The surface that the binder covered on its target, a thioesterase from Ignavibacteriota, was made of helices, neighbouring strands and short stretches of loop. It mixed charged side chains with nonpolar patches and accessible backbone. The binder was a nanobody, numbered here sequentially along its chain. All structures and outcomes were computed, so every change in binding is a prediction and none was measured.

Target, possibly one domain of the enzyme: MINKEEKLITYSESIIVNTYDIDAAGHVNNIVNIRWIENLRNGIFDSIYPVQKMLENKLYPVVVSTEAKYKKQIKLNDKPVGIIELSGFHHGIYTFNITVKVENHIVFTAVQKCVVINLTENKMIAKYIKDYIY

Starting nanobody: QVQLVESGGGLVQAGGSLRLSCAASGSTFGINLMGWYRQAPGKERELVAAISRSGGFIYYADSVKGRFTISRDNAKNTVYLQMNSLKPEDTAVYYCAAVDTSTAQEYWGQGTQVTVSS

Predicted complex (target, then binder):
């Protein structure tokens, strides 16, 4: 039996394409999307447990895997919107689904897995972050 | 691989100031959190200060708040620790550390001695 769905946690933001994001071919360099994911991840953590508060407790989120799909090239004048969703949590691993759209067309998707580490002990935190800090 | 090189340590009288620098080189794309740990003789290593790549997330240990300032120059891949109003209790080896948040790999410098005489 499939359990009841957890409350959906999402975050979205408009993305600014900068001139330094553009490669010699006139398109956004694929590596730039990884930086956009970082910004989205920091934003969604405001709804989970803010990164600044994690850091005050000597905790910090790190990526353990990213699976990215580059669907369409992104150009300087595009106005991308990034969307990130917490799709799961299991044994300390947060799974995020990321979508970037331009004019409502999907141009990039990713699945990223993250853990929270203890900066003093160099250890992953296995509990959901809210349960660990209380 | 990432290499971290500290500089700026030394001997200073209580109440004085020092500025530590840590330059990162090599494959630095994934480096995000950088900071400083310290270890005094007979004590456990402690996190002193840390700063995210964007500069938007900053940590200070309670013992150094108001006296130490961490900053970062991403164009130079360098983090700085400005240490003011130094106390004998600040005497330690200071280690630069960096976390590649895309692989969870940590990197450490070899350490620089800070000695504060009374």
């Amino acid at each position: 039996m499939i359990n009841k769905e957890e409350k959906l946690i999402t975050y979205s933001e408009s993305i600014i394409v900068n001139t330094y994001d553009i490669d010699a071919a006139g398109h956004v360099n694929n590596i730039v999307n990884i930086r956009w994911i970082e910004n989205l991840r920091n934003g969604i953590f405001d709804s989970i447990y803010p990164v600044q508060k994690m850091l005050e407790n000597k905790l910090y989120p790190v990526v353990v895997s990213t699976e990215a799909k580059y669907k369409k090239q992104i150009k300087l004048n595009d106005k991308p919107v990034g969307i990130i969703e917490l799709s799961g949590f299991h044994h300390g691993i947060y799974t995020f689904n990321i979508t970037v759209k331009v004019e409502n067309h999907i141009v990039f998707t990713a699945v990223q897995k993250c853990v929270v580490i203890n900066l003093t002990e160099n250890k992953m935190i296995a509990k959901y972050i809210k349960d660990y800090i209380y | 691989q990432v290499q971290l090189v500290e500089s700026g340590g030394g001997l200073v009288q209580a109440g004085g100031s020092l500025r530590l620098s840590c330059a990162a080189s090599g494959s630095t794309f994934g480096i995000n959190l950088m900071g400083w740990y310290r270890q005094a003789p007979g004590k456990e290593r402690e996190l002193v200060a840390a700063i995210s790549r964007s500069g938007g997330f900053i940590y200070y240990a309670d013992s150094v708040k108001g006296r130490f300032t961490i900053s970062r120059d991403n164009a130079k891949n360098t983090v700085y620790l400005q240490m003011n109003s130094l106390k004998p209790e600040d005497t330690a080896v200071y280690y630069c550390a960096a976390v590649d948040t895309s692989t969870a790999q940590e990197y450490w410098g070899q350490g620089t001695q800070v000695t504060v005489s009374s």

At the start, the nanobody's CDR1 loop reached the target's I31, R35, E38 and Y60, while CDR2 lay along the helical residues V51, Q52 and L55. CDR3 met the target's strand at V62 and V63, and framework residues Y37 and L47 touched the target's L119. Each round made one or more swaps in the running best, initially this starting design.

Round 1, L33→Q/I58→T/S102→T, was predicted to weaken binding greatly. In CDR1, L33 had packed against the target's L55, Y60 and L119. I58 in CDR2 had made a backbone hydrogen bond to the target's Q52, and S102 in CDR3 had only grazed the target's V63. The variant had no reliable pose. A polar glutamine plausibly suited L33's largely nonpolar surroundings poorly, but the three swaps could not be judged separately.

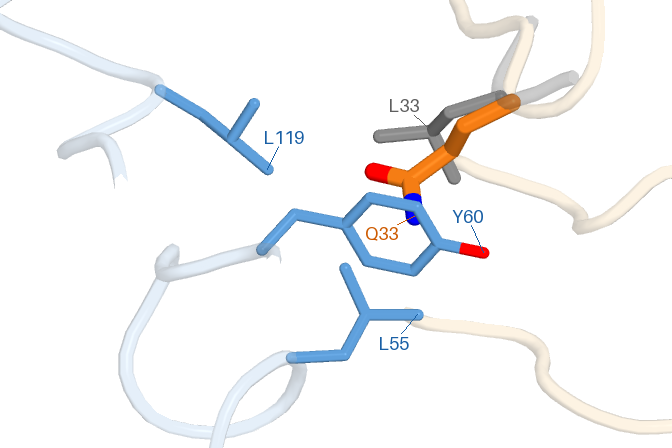
L33→Q near the target's L55, Y60 and L119, with the variant laid onto the earlier pose, the old side chain gray, the new one orange and target residues blue. In every panel, a dashed line is a polar contact in that particular model; some don't hold up in repeat predictions, and the text doesn't count them.

In round 2, F29→S alone sharply reduced predicted binding. This CDR1 phenylalanine had rested on the target's helical I31 and R35, with its backbone hydrogen-bonded to R35. With serine, the binder could not be placed confidently. A small polar side chain may have lacked nonpolar bulk that mattered either against the helix or within the loop itself.

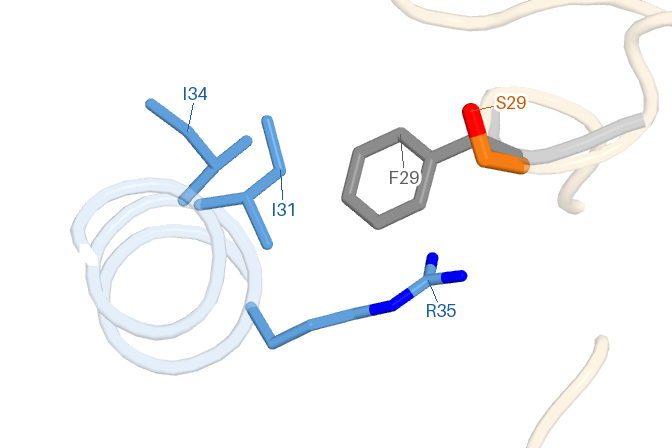
F29→S near the target's I31, I34 and R35, with the variant laid onto the earlier pose.

Round 3 combined F29→S/I58→T/S102→T and scored far below the running best. Again no dependable pose emerged. Since the serine at 29 had been enough to do this alone, the round said little about either threonine.

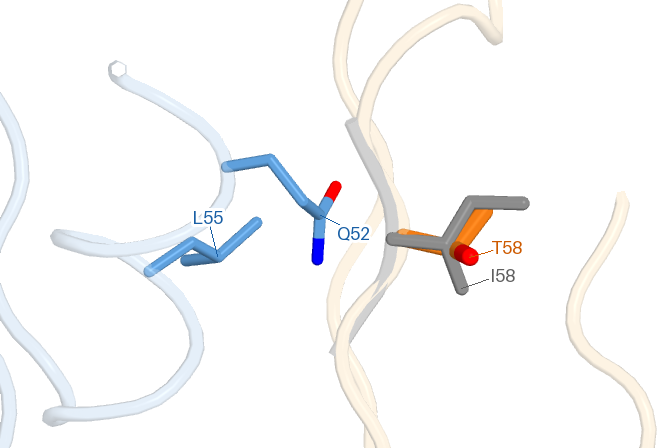
I58→T near the target's Q52 and L55, with the variant laid onto the earlier pose.

With N32→Q in round 4, predicted binding was essentially unchanged. The CDR1 asparagine had hydrogen-bonded to the target's E38 and Y60. In a shifted pose, the longer glutamine lay against the target's V62 and V63 and bonded to the V63 backbone. The binder's F29 lost its contacts, while its L47, S52 and S54 picked up the target's L55, E38 and R35, respectively. Gains and losses apparently cancelled, and the swap was not kept.

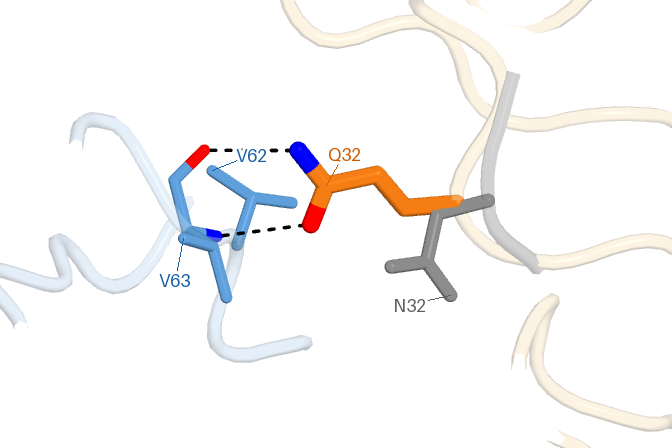
N32→Q near the target's V62 and V63, with the old binder laid onto the new pose.

A104→L, in round 5, was predicted to weaken binding severely. The CDR3 alanine had sat against the target's V62, and the leucine variant found no convincing pose. Leucine was a chemical match for valine, so the likelier problem was size: a space that accepted a methyl group may have had no room for three more carbons.

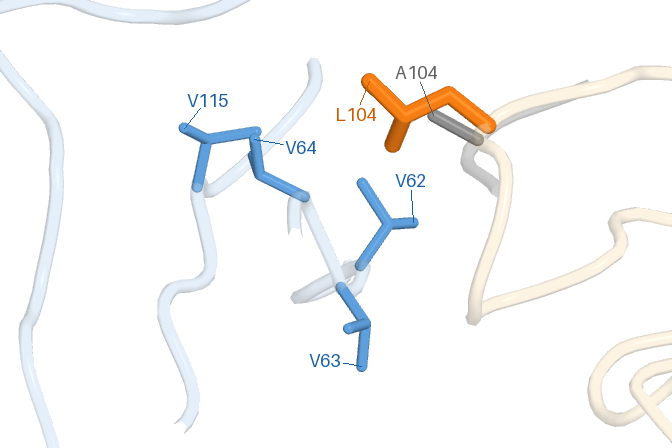
A104→L near the target's V62, V63, V64 and V115.

Round 6 introduced N32→D/F57→L/T101→N, and predicted binding was improved. D32 kept the hydrogen bond to the target's Y60 and also packed against it, although its negative charge now lay near the target's E38. In CDR2, L57 retained phenylalanine's contacts with the target's V51 and Q52 but gave up N42.

In CDR3, T101 had touched the target's Y60 and paired backbone to backbone with V63. N101 instead lay against V62 and V63 and hydrogen-bonded to the V63 backbone, and the binder's V99 gained contact with the target's V62. A better fit along the strand may have outweighed the charge repulsion, but no single swap could be credited. All three entered the running best.

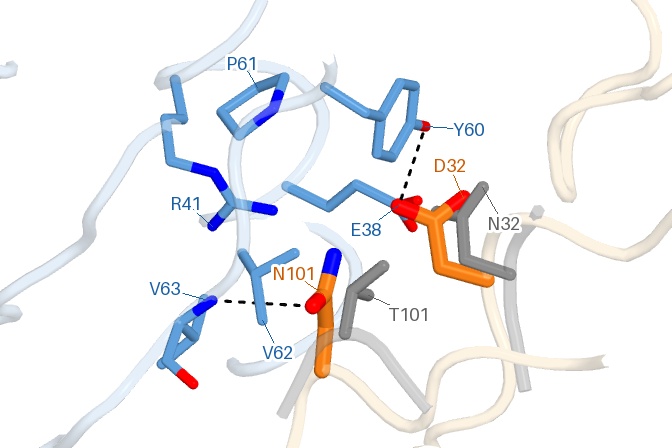
T101→N and N32→D near the target's E38, R41, Y60, V62 and V63.

L33→I/I58→L/S102→T scored far below that new running best in round 7. L33 had been touching the target's Y60 and L119, I58 had bonded through its backbone to the target's Q52, and S102 had lacked a steady partner. No trustworthy pose remained. Exchanging leucine and isoleucine preserves nonpolar character but moves the branch point, so shape may have mattered, though the threonine could also have been responsible.

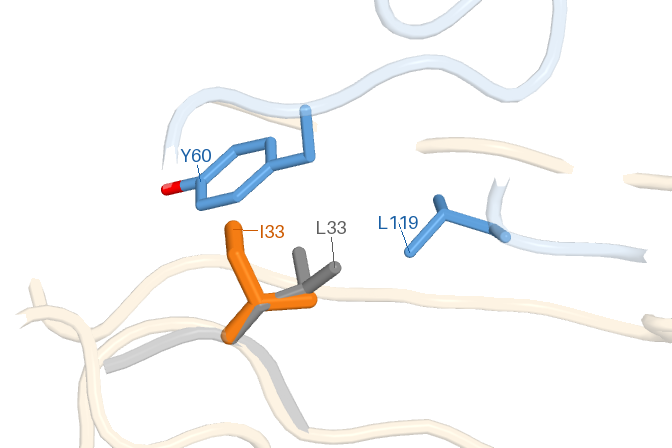
L33→I near the target's Y60 and L119, with the variant laid onto the earlier pose.

In round 8, F29→I/L33→V/L57→F brought a large reduction in predicted binding. The old side chains had covered three target patches: I31 and R35, Y60 and L119, and V51 and Q52, respectively. The variant's placement was too uncertain to show new contacts. Phenylalanine at 57 had been compatible with the starting pose, which cast some suspicion on the two smaller, beta-branched residues in CDR1.

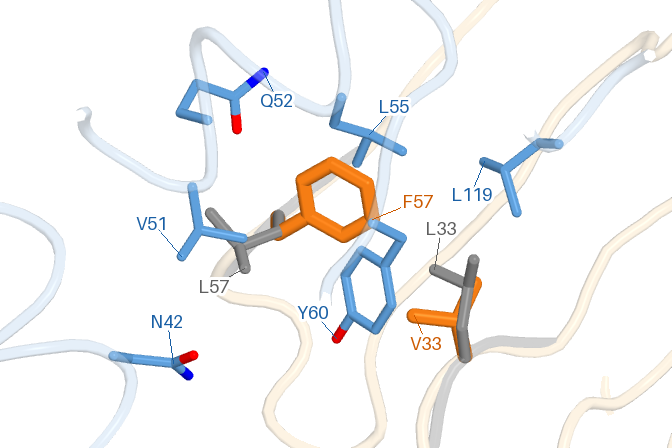
L57→F and L33→V near the target's V51, Q52, L55, Y60 and L119, with the variant laid onto the earlier pose.

The single swap of round 9, E106→M, was predicted to strengthen binding. This CDR3 glutamate had hydrogen-bonded to the target's N122 in the starting design, but by now only brushed I117 and N122. Methionine packed against N122. A charged group is costly to draw out of water without a good partner, so a flexible, uncharged side chain probably suited this spot better. M106 was carried forward.

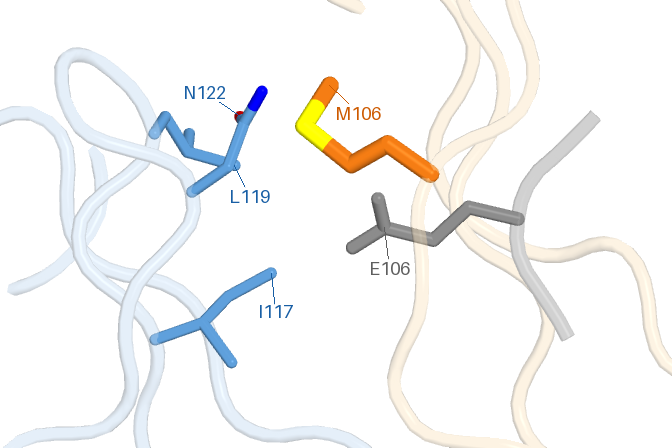
E106→M near the target's I117, L119 and N122.

Round 10, F29→Y/D32→E, scored far below the running best. Tyrosine kept the target's I31 and R35 but lost I34, which F29 had come to touch. Glutamate abandoned the target's Y60 and pressed against E38, bringing two negative charges together. In CDR3, V99 lost the target's V62, and N101 lost both its packing and its hydrogen bond with the target's V63. Repulsion from the longer acid was a plausible cause, although the tyrosine could not be ruled out.

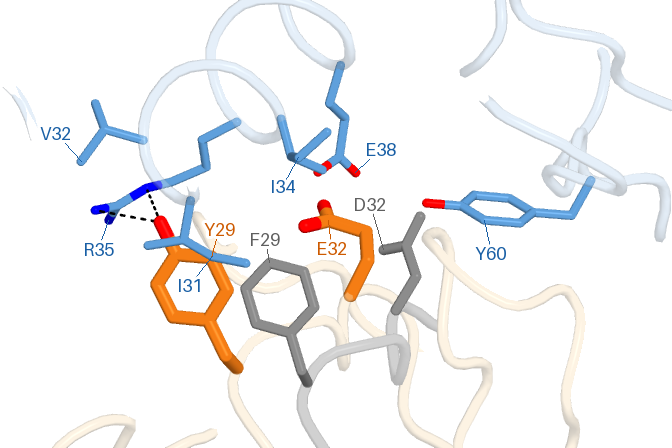
F29→Y and D32→E near the target's I31, I34, R35, E38 and Y60.

Predicted binding was greatly reduced by L57→F/N101→L in round 11. L57 had lain on the target's V51 and Q52, and N101 had packed on the target's V63 and bonded to its backbone. The variant could not be positioned reliably. Leucine's side chain cannot form hydrogen bonds, unlike those of threonine and asparagine, which offered one explanation, but the returning phenylalanine may have contributed.

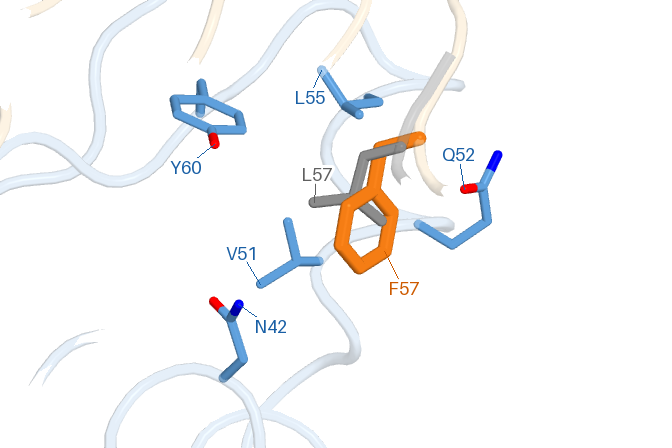
L57→F near the target's N42, V51, Q52, L55 and Y60.

V99→I, in round 12, left predicted binding about the same. Both side chains at this CDR3 position packed on the target's V62. The extra carbon seemed to fit without finding anything new to touch, and valine stayed.

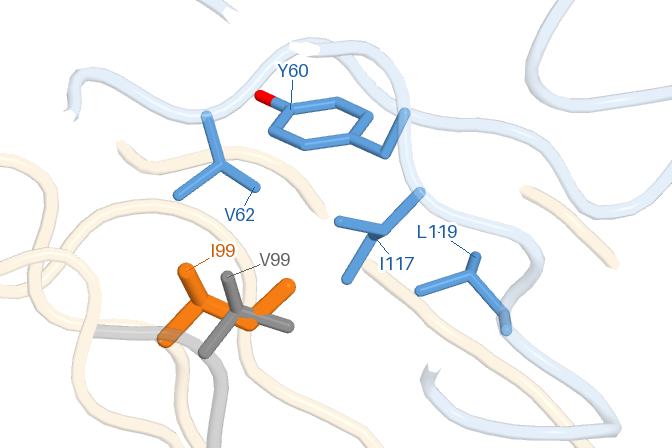
V99→I near the target's Y60, V62, I117 and L119.

Round 13 made Y59→K, which was predicted to weaken binding substantially. The CDR2 tyrosine had packed against the target's L55 and K58, whereas lysine kept only L55. The swap removed a broad ring that could lie along the target lysine's carbon chain and introduced a like charge nearby. Either effect could have accounted for the loss.

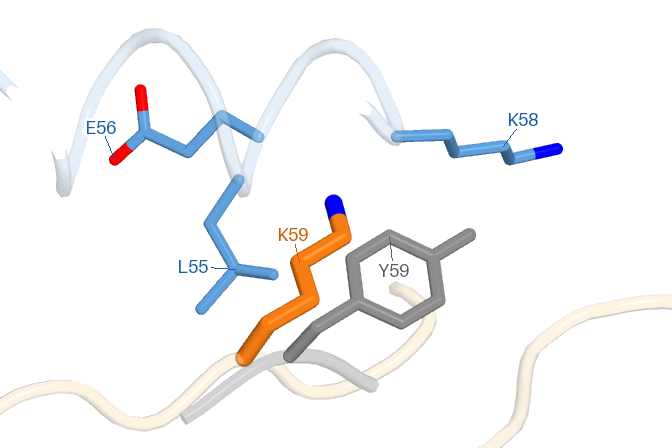
Y59→K near the target's L55, E56 and K58.

In round 14, S102→N scored level with the running best. Serine had made glancing contact with the target's V63 and V64, and asparagine had no consistent partner. The binder's F29 regained its backbone hydrogen bond to the target's R35, without a net predicted benefit. Neither polar side chain at 102 appeared to contribute much, and serine was retained.

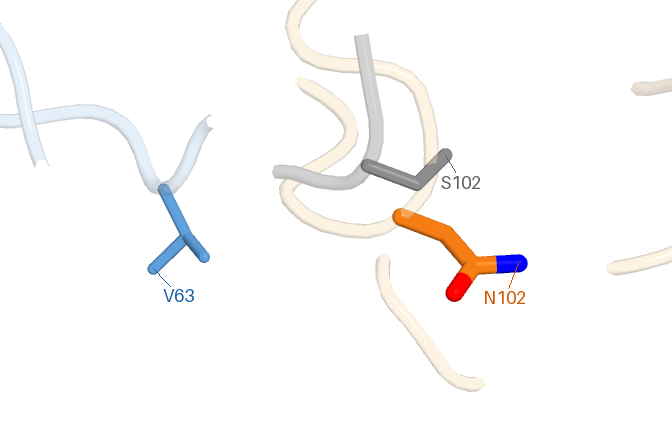
S102→N near the target's V63.

F29→L/S102→G, in round 15, also left predicted binding essentially unchanged. Leucine made no steady contact where phenylalanine had covered the target's I31, I34 and R35, and glycine, like serine, only skimmed the target's V63 and V64. The contacts did not explain why this loss was tolerated when F29→S had been so costly. Leucine may have preserved the shape of CDR1, or glycine may have offset a penalty. Neither swap was kept.

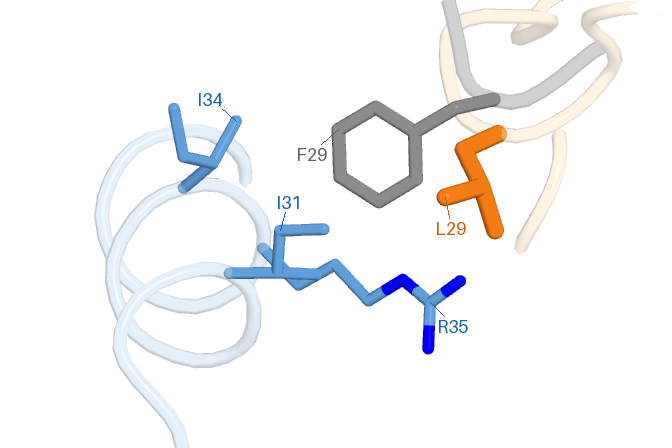
F29→L near the target's I31, I34 and R35.

Round 16 paired L57→K/S102→G and was predicted to strengthen binding. Lysine packed on the target's V51 and Q52 as leucine had, presumably through its carbon chain. G102 now formed a backbone-to-backbone hydrogen bond with the target's V63, and the binder's F29 recovered its bond to the target's R35. Glycine's flexibility may have let CDR3 settle against the strand, although it had formed no such bond in the previous round. The gain belonged to the pair, and both joined the running best.

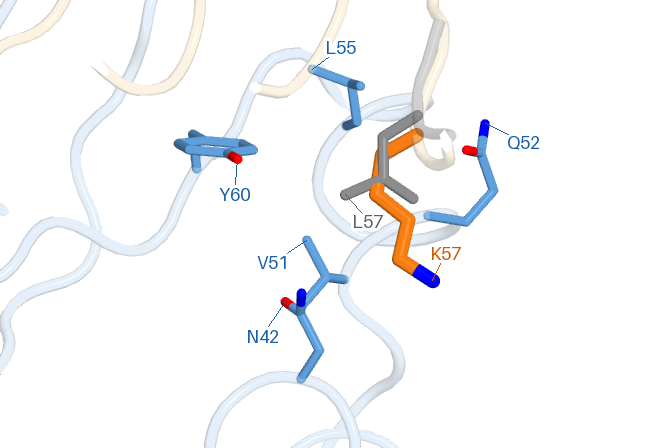
L57→K near the target's N42, V51, Q52, L55 and Y60.

With K57→V in round 17, predicted binding barely moved. Valine kept the target's V51 and Q52 and added L55. This suggested that a positive charge was not required at 57 and that several side chains could cover the patch. Lysine remained.

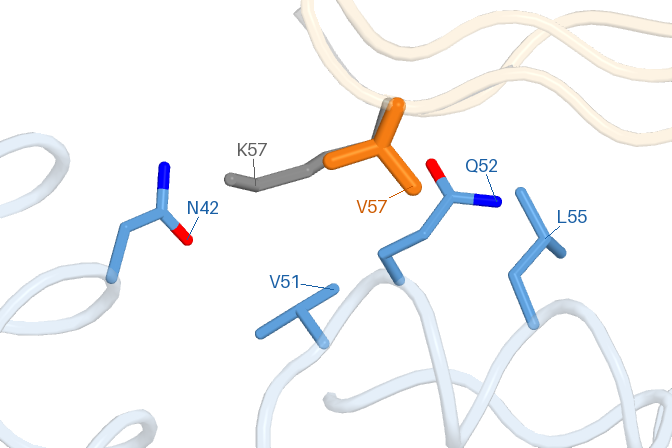
K57→V near the target's N42, V51, Q52 and L55.

S52→P, in round 18, scored below the running best. The CDR2 serine had scarcely reached the target's Y60, while proline packed on both L55 and Y60. However, the binder's I58 lost its backbone hydrogen bond to the target's Q52. Proline's rigid ring may have reshaped the loop, costing more than the added packing returned.

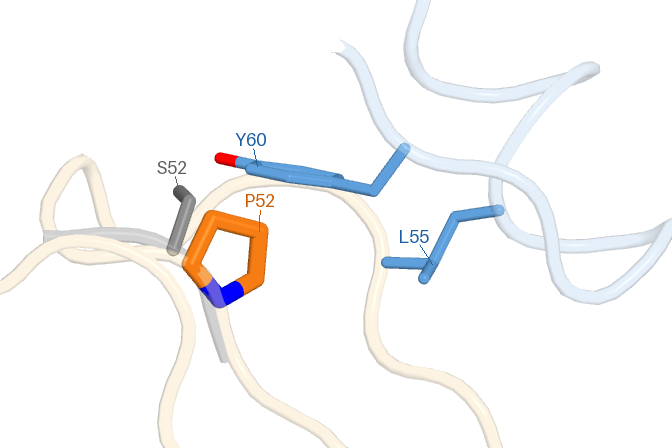
S52→P near the target's L55 and Y60.

The best design overall was the one from round 16, which differed from the start by N32→D/F57→K/T101→N/S102→G/E106→M. Its predicted binding was far better than the starting nanobody's, and its interface was modelled with confidence.

Final nanobody: QVQLVESGGGLVQAGGSLRLSCAASGSTFGIDLMGWYRQAPGKERELVAAISRSGGKIYYADSVKGRFTISRDNAKNTVYLQMNSLKPEDTAVYYCAAVDNGTAQMYWGQGTQVTVSS

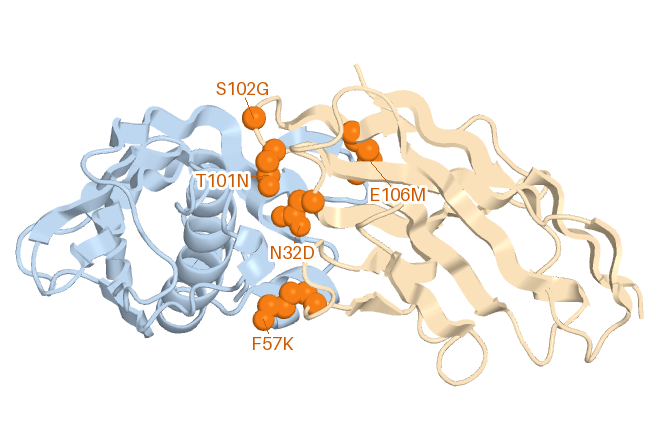
The whole final complex, with the target pale blue, the binder pale orange and the side chains that differ from the start as orange spheres.

Along the target's strand, the predictions favored a close-fitting CDR3, with asparagine at 101 and glycine at 102 hydrogen-bonding to the target's V63 backbone. Valine or isoleucine at 99 and a small alanine at 104 suited the area around the target's V62. At 106, methionine was preferred to glutamate against the target's N122.

Elsewhere, the favored design kept L33 on the target's L55, Y60 and L119, an aromatic Y59 on the target's L55 and K58, and a short polar residue at 32 bonded to the target's Y60. Position 29 suited phenylalanine, with leucine tolerated in one combination, while 57 accepted lysine or valine. The binder's R53 salt bridge to the target's E38 and the Y37 and L47 contacts with the target's L119 were present at both start and finish, but were never tested by a swap.

The predictions argued most directly against serine at 29, proline at 52, lysine at 59 and leucine at 104. On the weaker evidence of combined swaps, they also discouraged replacing L33, putting a longer acid at 32 beside the target's E38, and giving up the polar side chain at 101.